Client: The nanobody we're discussing covers a mostly helical face of its target, Cmr5, a CRISPR type III-B protein from Chloroflexota. Here are both chains, each numbered straight through from its first residue.
Target: MATIRQTLEQERASSAWRDIETVTNDQQQKKYGTLARKLPTMIQMNGLGTTLAFLMAKGKSKSDDGHTLIFNHLSKWVLSKIEPAGKYKDLMVLVRNVETDVYRRATTEAIEYGIWLKRYVEAKDWGSADGDDSP
Starting binder: QVQLVESGGGLVQAGGSLRLSCAASGITFSNYMFGWYRQAPGKERELVAGIMPTPSNTYYADSVKGRFTISRDNAKNTVYLQMNSLKPEDTAVYYCAAFDFIRAKRMYWGQGTQVTVSS

Predicted structure:
Amino acid sequence: MATIRQTLEQERASSAWRDIETVTNDQQQKKYGTLARKLPTMIQMNGLGTTLAFLMAKGKSKSDDGHTLIFNHLSKWVLSKIEPAGKYKDLMVLVRNVETDVYRRATTEAIEYGIWLKRYVEAKDWGSADGDDSP
Amino acid sequence: QVQLVESGGGLVQAGGSLRLSCAASGITFSNYMFGWYRQAPGKERELVAGIMPTPSNTYYADSVKGRFTISRDNAKNTVYLQMNSLKPEDTAVYYCAAFDFIRAKRMYWGQGTQVTVSS
């Protein structure tokens, strides 16, 4: 029988698997893969807000760009866990408007989810760990 | 050595049913999540159903919801795909895929089984 921690981890895995399967363009798979390989480290080293700003800037609001896709995947998941009432339209808005304890919870959840995105893109051999797409 | 062996494919008329099996060996089965993918000629391989180590945690593509059911039998080290109300557009090679939920290193693939749905 699964524990509460195991259940959450499987929910992350299941949601991330679905997110990965939405990226169908070869060029965007490569871009997404390079980003996802670095994502947990970028959040750990630069913080959640800086990482989100980087993704928004590089994606330039293009809905099919790998930077925009990974931003949207992070936003959807983390908001569903941290602010299920739907108060914020995306994760960037949340991080600008919440107290330190909520920001830290959102950061932890974004790292944990990013680890699953990284695992999947590595398993699918998308992108490169040596890519130059970093802040 | 990890092996995934699919079976149960074949030719069936539209509206019919098939049950695919994926027998897994060389793994600690209960640690793995599984997926059924399909690939029609000239198309990209797509995930149609997935199942976590906890069997109640399942996923279905919109195109197969309500018609396909994924399940697993940990005692038999086997994953199933029950396909009902089959349509010609379900025609594809179906692949079993496995991913170690604990170690998360690589995705393993079966050789595939052909499903052909005639009108």
What does that face look like, and what holds the binder there?

Consultant: Two stretches of the target matter most: one running from about Q10 to E21, the other from W116 to K124. Between them they offer aromatic surface (W17, W116, Y120), polar groups (Q10, E21) and positive charge (R18, R119, K124). On the binder, framework Y37 hydrogen-bonds to the target's W17 and E21, with L47 packed beside it, while T54 in CDR2 hydrogen-bonds to Q10. All of this is computed: nobody has measured binding, and both the structures and the effects of changes come from a prediction model. The starting design is our first incumbent.

Client: Then consider G35P/F101W. In CDR1, G35 only grazes the target's W17; in CDR3, F101 packs against E9, Q10, A13 and W116. Does the pair raise, lower or preserve predicted binding?

Consultant: It lowers it, so the incumbent stays. W101 keeps all four of F101's contacts and its backbone adds a hydrogen bond to the target's Y120, but P35 finds no steady contact, and M33, L47 and F99 each lose one. Proline's stiffness may disturb CDR1, though the two changes aren't separated here.

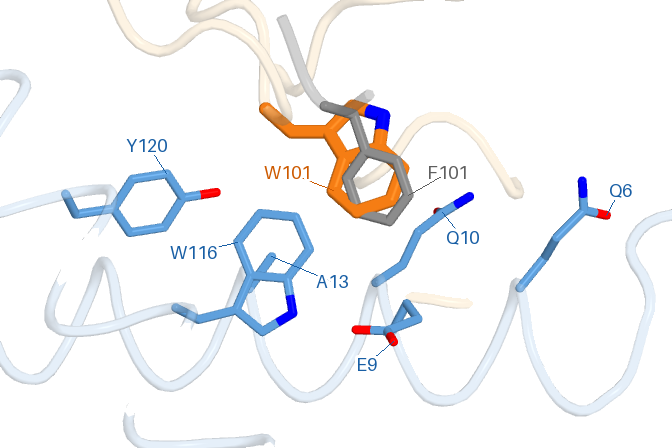
Close-up of F101W, with the old side chain gray, the new one orange and target residues including E9, Q10, A13, W116 and Y120 blue. Throughout, dashed lines are the polar contacts of just the one model drawn; the text follows the consensus of the predictions, so the two can differ.

Client: Next, CDR2. Y59 lies against the target's R18. If we make Y59R, do we lose predicted affinity?

Consultant: Yes, a large predicted loss, and the incumbent is unchanged. R59 does hydrogen-bond to S14, through both its side chain and its backbone, and it touches S15. But it also brings a positive charge close to the positive R18, and that repulsion probably outweighs the new bonds.

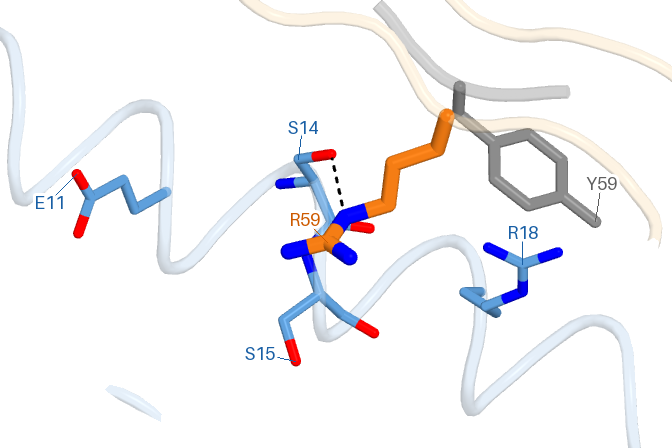
Close-up of Y59R near the target's S14, S15 and R18.

Client: What about N57I/F101L? N57, in CDR2, has only slight contact with the target's Q10, E11 and S14, and F101 still has the four contacts you described. If both were made, would predicted binding suffer?

Consultant: No, it should actually improve, so this double variant becomes the incumbent. I57 now packs on the target's T7. L101 holds on to W116 but gives up E9, Q10 and A13, and F99 loses R119. A greasy side chain at 57 may suit that spot better than a polar one, but the pair was made together, so neither change can claim the gain.

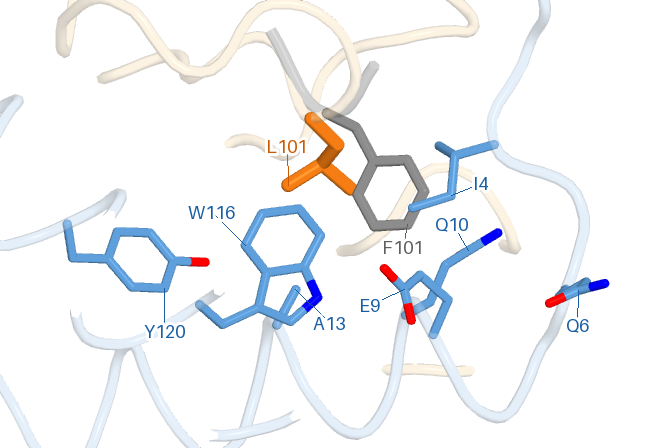
Close-up of F101L near the target's I4, Q10, A13 and W116.

Client: On that new incumbent, M52 in CDR2 packs against the target's Q10, S14 and W17. Should I expect M52G to boost binding?

Consultant: No, expect a steep decline; the incumbent stands. The model can't settle on a reliable placement for the variant, so there are no new contacts to read. Glycine has no side chain to fill the space M52 occupied, which is the likely reason.

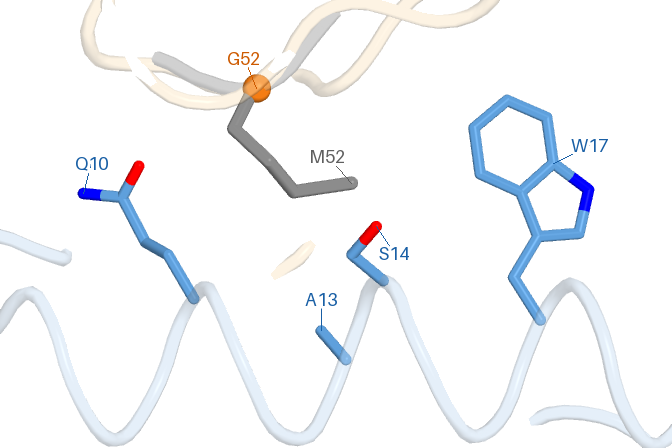
M52G laid onto the earlier design's pose, near the target's Q10, A13, S14 and W17.

Client: Back to 57, where isoleucine now touches the target's T7. Does I57Y help or hurt in the predictions?

Consultant: It hurts, badly, and the incumbent keeps I57. On paper Y57 looks richer: it packs on T7, Q10 and E11 and hydrogen-bonds to E11. The contacts therefore don't explain the drop. Perhaps the larger, more polar ring costs more than it returns, but that is a guess.

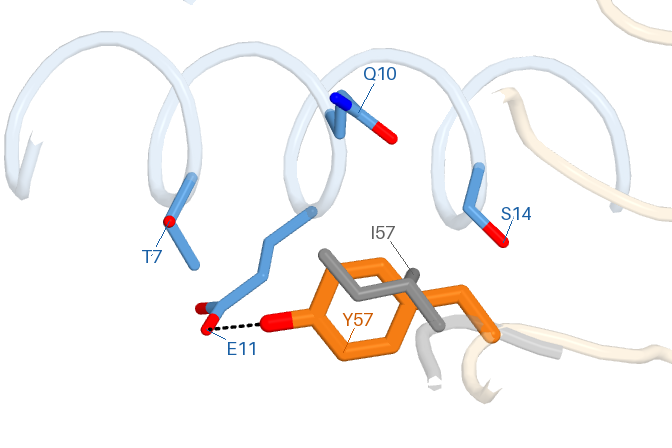
Close-up of I57Y near the target's T7, Q10 and E11.

Client: Consider L101E, then. In CDR3, L101 rests on the target's W116. Does the change raise, lower or preserve predicted binding?

Consultant: It lowers it sharply, so L101 remains in the incumbent. E101 still touches W116 and picks up Q10, while M33 loses its contact with W17. The likely trouble is a negative charge set against a largely nonpolar aromatic surface.

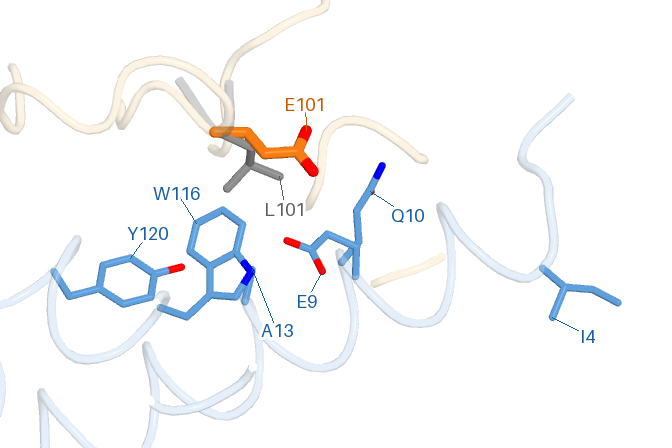
Close-up of L101E near the target's E9, Q10 and W116.

Client: M52 again, still packed on the target's Q10, S14 and W17. If we make M52F, do we lose predicted affinity?

Consultant: Yes, some, though the fall is smaller than with M52G. The incumbent is unchanged. F52 keeps all three contacts and adds A13, so lost contact isn't the answer. A rigid ring may simply fit this spot less well than methionine's flexible chain.

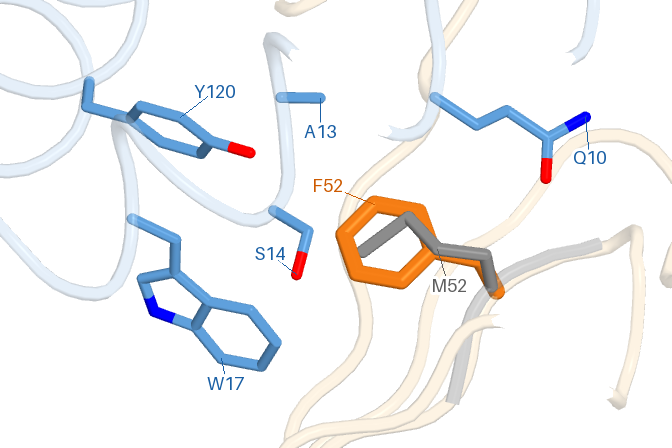
Close-up of M52F near the target's Q10, A13, S14 and W17.

Client: G50 sits at the start of CDR2 and makes only marginal contact with the target's W17. If G50L were made, would predicted binding suffer?

Consultant: No, it should hold about steady, which isn't enough to replace the incumbent. L50 packs on the target's S14 and W17, and F99 and M107 reach W17 too. In exchange, Y37 and L47 lose their packing on W17, and A104 loses R119. It looks like a trade of contacts rather than a net gain.

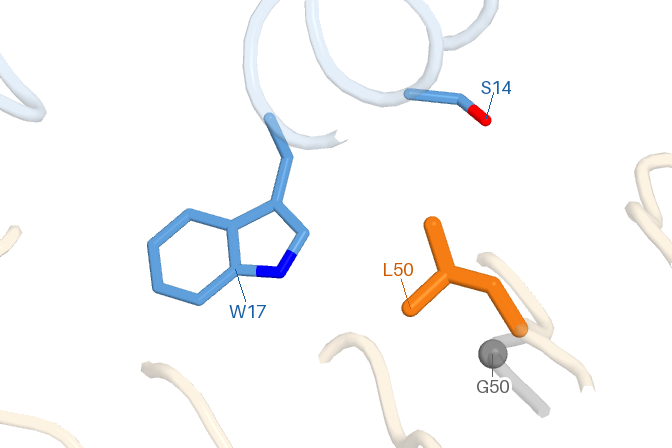
Close-up of G50L near the target's S14 and W17.

Client: F34, in CDR1, has little to do with the target beyond a slight brush with W17. Should I expect F34P to boost binding?

Consultant: No, expect a large decline, with the incumbent kept. The model finds no dependable placement for this variant. Since F34 contributes so little directly, its contacts don't account for the loss; proline's stiff backbone may upset the loop instead.

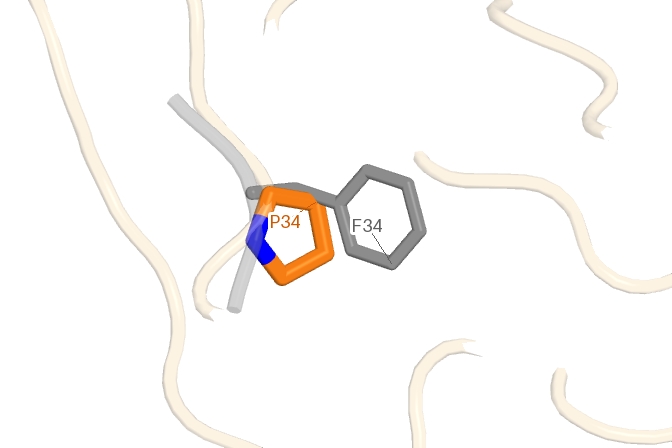
F34P laid onto the earlier design's pose, with no target residue close enough to be drawn.

Client: Now two changes in CDR3, F99R/R103K. F99 packs on the target's Y120 and A123, and R103 has no lasting contact. Does the pair help or hurt in the predictions?

Consultant: It hurts a great deal, and the incumbent stays. Again the predicted placement is too uncertain to give contacts. Trading an aromatic ring for a positive charge near the target's R119 and K124 looks unfavorable, but R103K came along with it, so the blame can't be assigned.

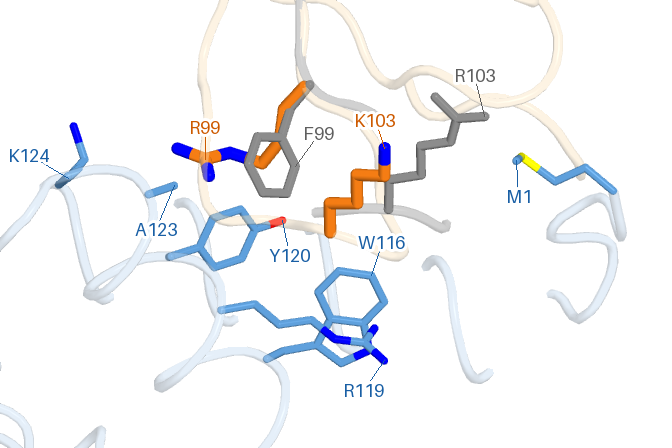
F99R/R103K laid onto the earlier design's pose, near the target's R119, Y120, A123 and K124.

Client: Consider P53R in CDR2, where P53 packs on the target's Q10. Does it raise, lower or preserve predicted binding?

Consultant: It lowers it severely, so P53 stays in the incumbent. R53 keeps only a backbone hydrogen bond to Q10, and its long, charged side chain finds no steady partner. Losing compact, nonpolar packing there is the probable cost.

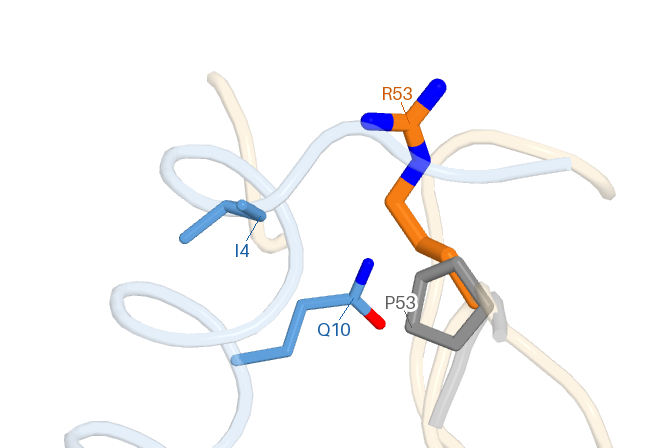
Close-up of P53R near the target's I4 and Q10.

Client: M33, in CDR1, packs on both W17 and Y120 of the target. If we make M33Y/R103K, with R103 still free of lasting contacts, do we lose predicted affinity?

Consultant: Yes, a great deal, and the incumbent holds. There is no trustworthy placement to read contacts from. Tyrosine's extra bulk at 33 could be the problem, but R103K is present here as well, so the cause stays open.

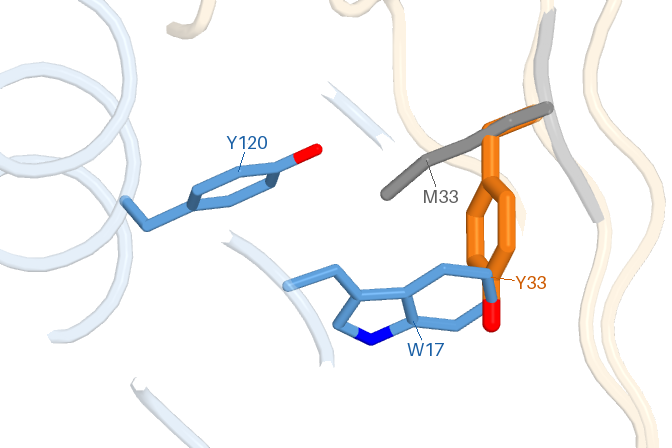
M33Y/R103K laid onto the earlier design's pose, near the target's W17 and Y120.

Client: And M33 on its own? If M33Q were made, would predicted binding suffer?

Consultant: No, it should stay about level, and the incumbent keeps M33. Q33 still packs on the target's W17 and Y120 and adds a hydrogen bond to Y120. That bond may offset the loss of a more nonpolar side chain.

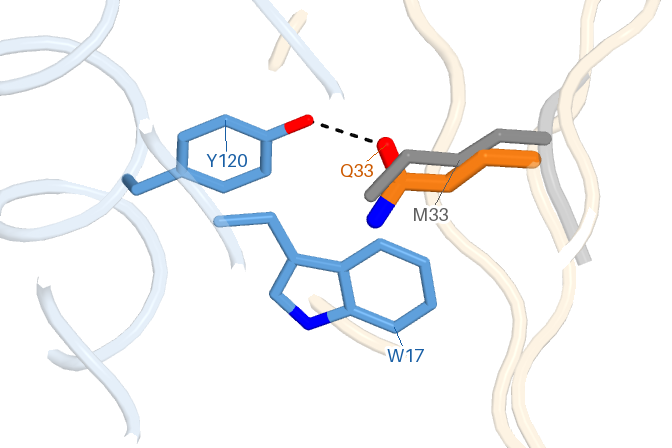
Close-up of M33Q near the target's W17 and Y120.

Client: Should I expect L101P to boost binding? L101 still rests on the target's W116.

Consultant: No, expect a heavy decline; the incumbent stays. P101 keeps W116, its backbone hydrogen-bonds to R119, and M107 gains K124, while A104 loses R119. Those contacts don't explain so large a drop. Proline's rigidity in CDR3 is a plausible cause, no more.

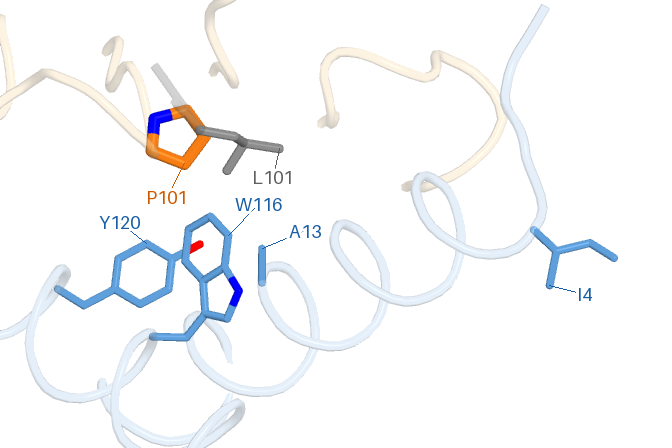
Close-up of L101P near the target's I4, A13, W116 and Y120.

Client: Late in CDR3, M107 has only a glancing contact with the target's W17. Does M107F help or hurt in the predictions?

Consultant: It helps, and this variant becomes the incumbent. F107 packs on the target's W17, Y120, A123 and K124, so a residue at the margin now joins the interface. An aromatic ring suits this aromatic, partly nonpolar patch, which probably explains the gain.

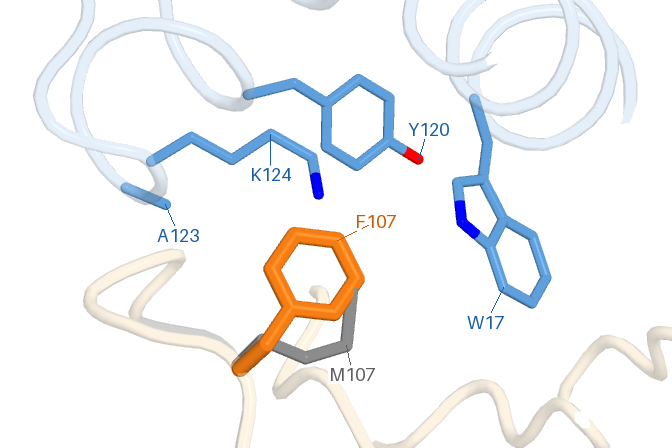
Close-up of M107F near the target's W17, Y120, A123 and K124.

Client: With F107 in place, consider F34L/G50L. Both F34 and G50 barely meet the target's W17. Does the pair raise, lower or preserve predicted binding?

Consultant: It lowers it, so the incumbent stays. L50 packs on the target's W17 and R18, and I57 touches T7, but L34 finds nothing steady. Y37 loses its packing on W17 and its hydrogen bond to E21, and L47 also loses W17. Giving up those framework contacts may cost more than L50 brings, though the two changes aren't separated.

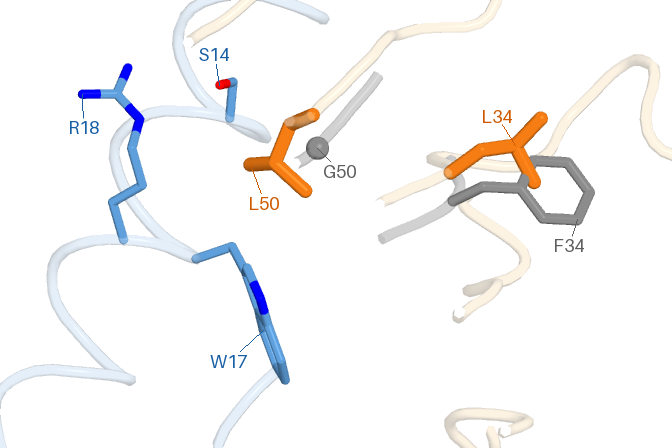
Close-up of F34L/G50L near the target's S14, W17 and R18.

Client: So where does the incumbent end up?

Consultant: The best design overall carries N57I, F101L and M107F, and its predicted binding is far better than the starting design's.
Final binder: QVQLVESGGGLVQAGGSLRLSCAASGITFSNYMFGWYRQAPGKERELVAGIMPTPSITYYADSVKGRFTISRDNAKNTVYLQMNSLKPEDTAVYYCAAFDLIRAKRFYWGQGTQVTVSS

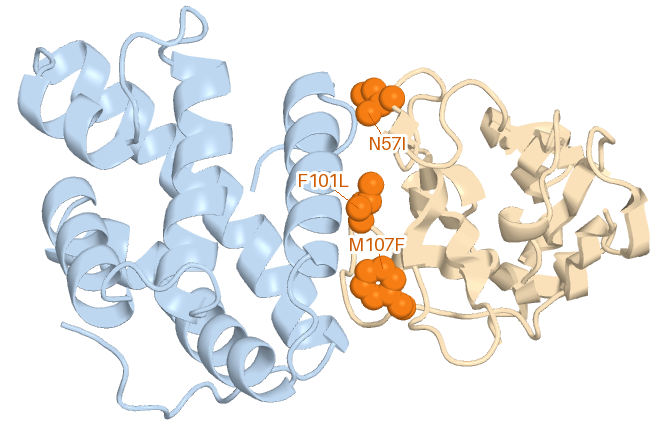
The whole final complex, with the target pale blue, the binder pale orange and the side chains that differ from the start shown as orange spheres.

Client: What, then, does this target want from a binder?

Consultant: The predictions favor nonpolar side chains around the target's aromatics. Phenylalanine at 107 is the clearest gain, covering W17, Y120, A123 and K124. At 101, leucine against W116 is favored over glutamate or proline; its edge over phenylalanine is less certain, because F101L arrived with N57I. Isoleucine at 57 is favored over tyrosine, with the same doubt about its edge over asparagine.

In CDR2, they favor keeping flexible M52, compact P53 and the hydrogen bonds from T54 to Q10. Y59 should stay uncharged beside R18. Y37 and L47 hold W17 and E21, so changes that pull them away deserve caution. Position 33 accepts methionine or glutamine, and position 50 tolerates leucine alone, but not clearly in company.

What to avoid is added positive charge near R18, negative charge against W116, and proline in CDR1 or at 101. And more contacts did not always mean better predicted binding: I57Y and M52F both gained some and still fell.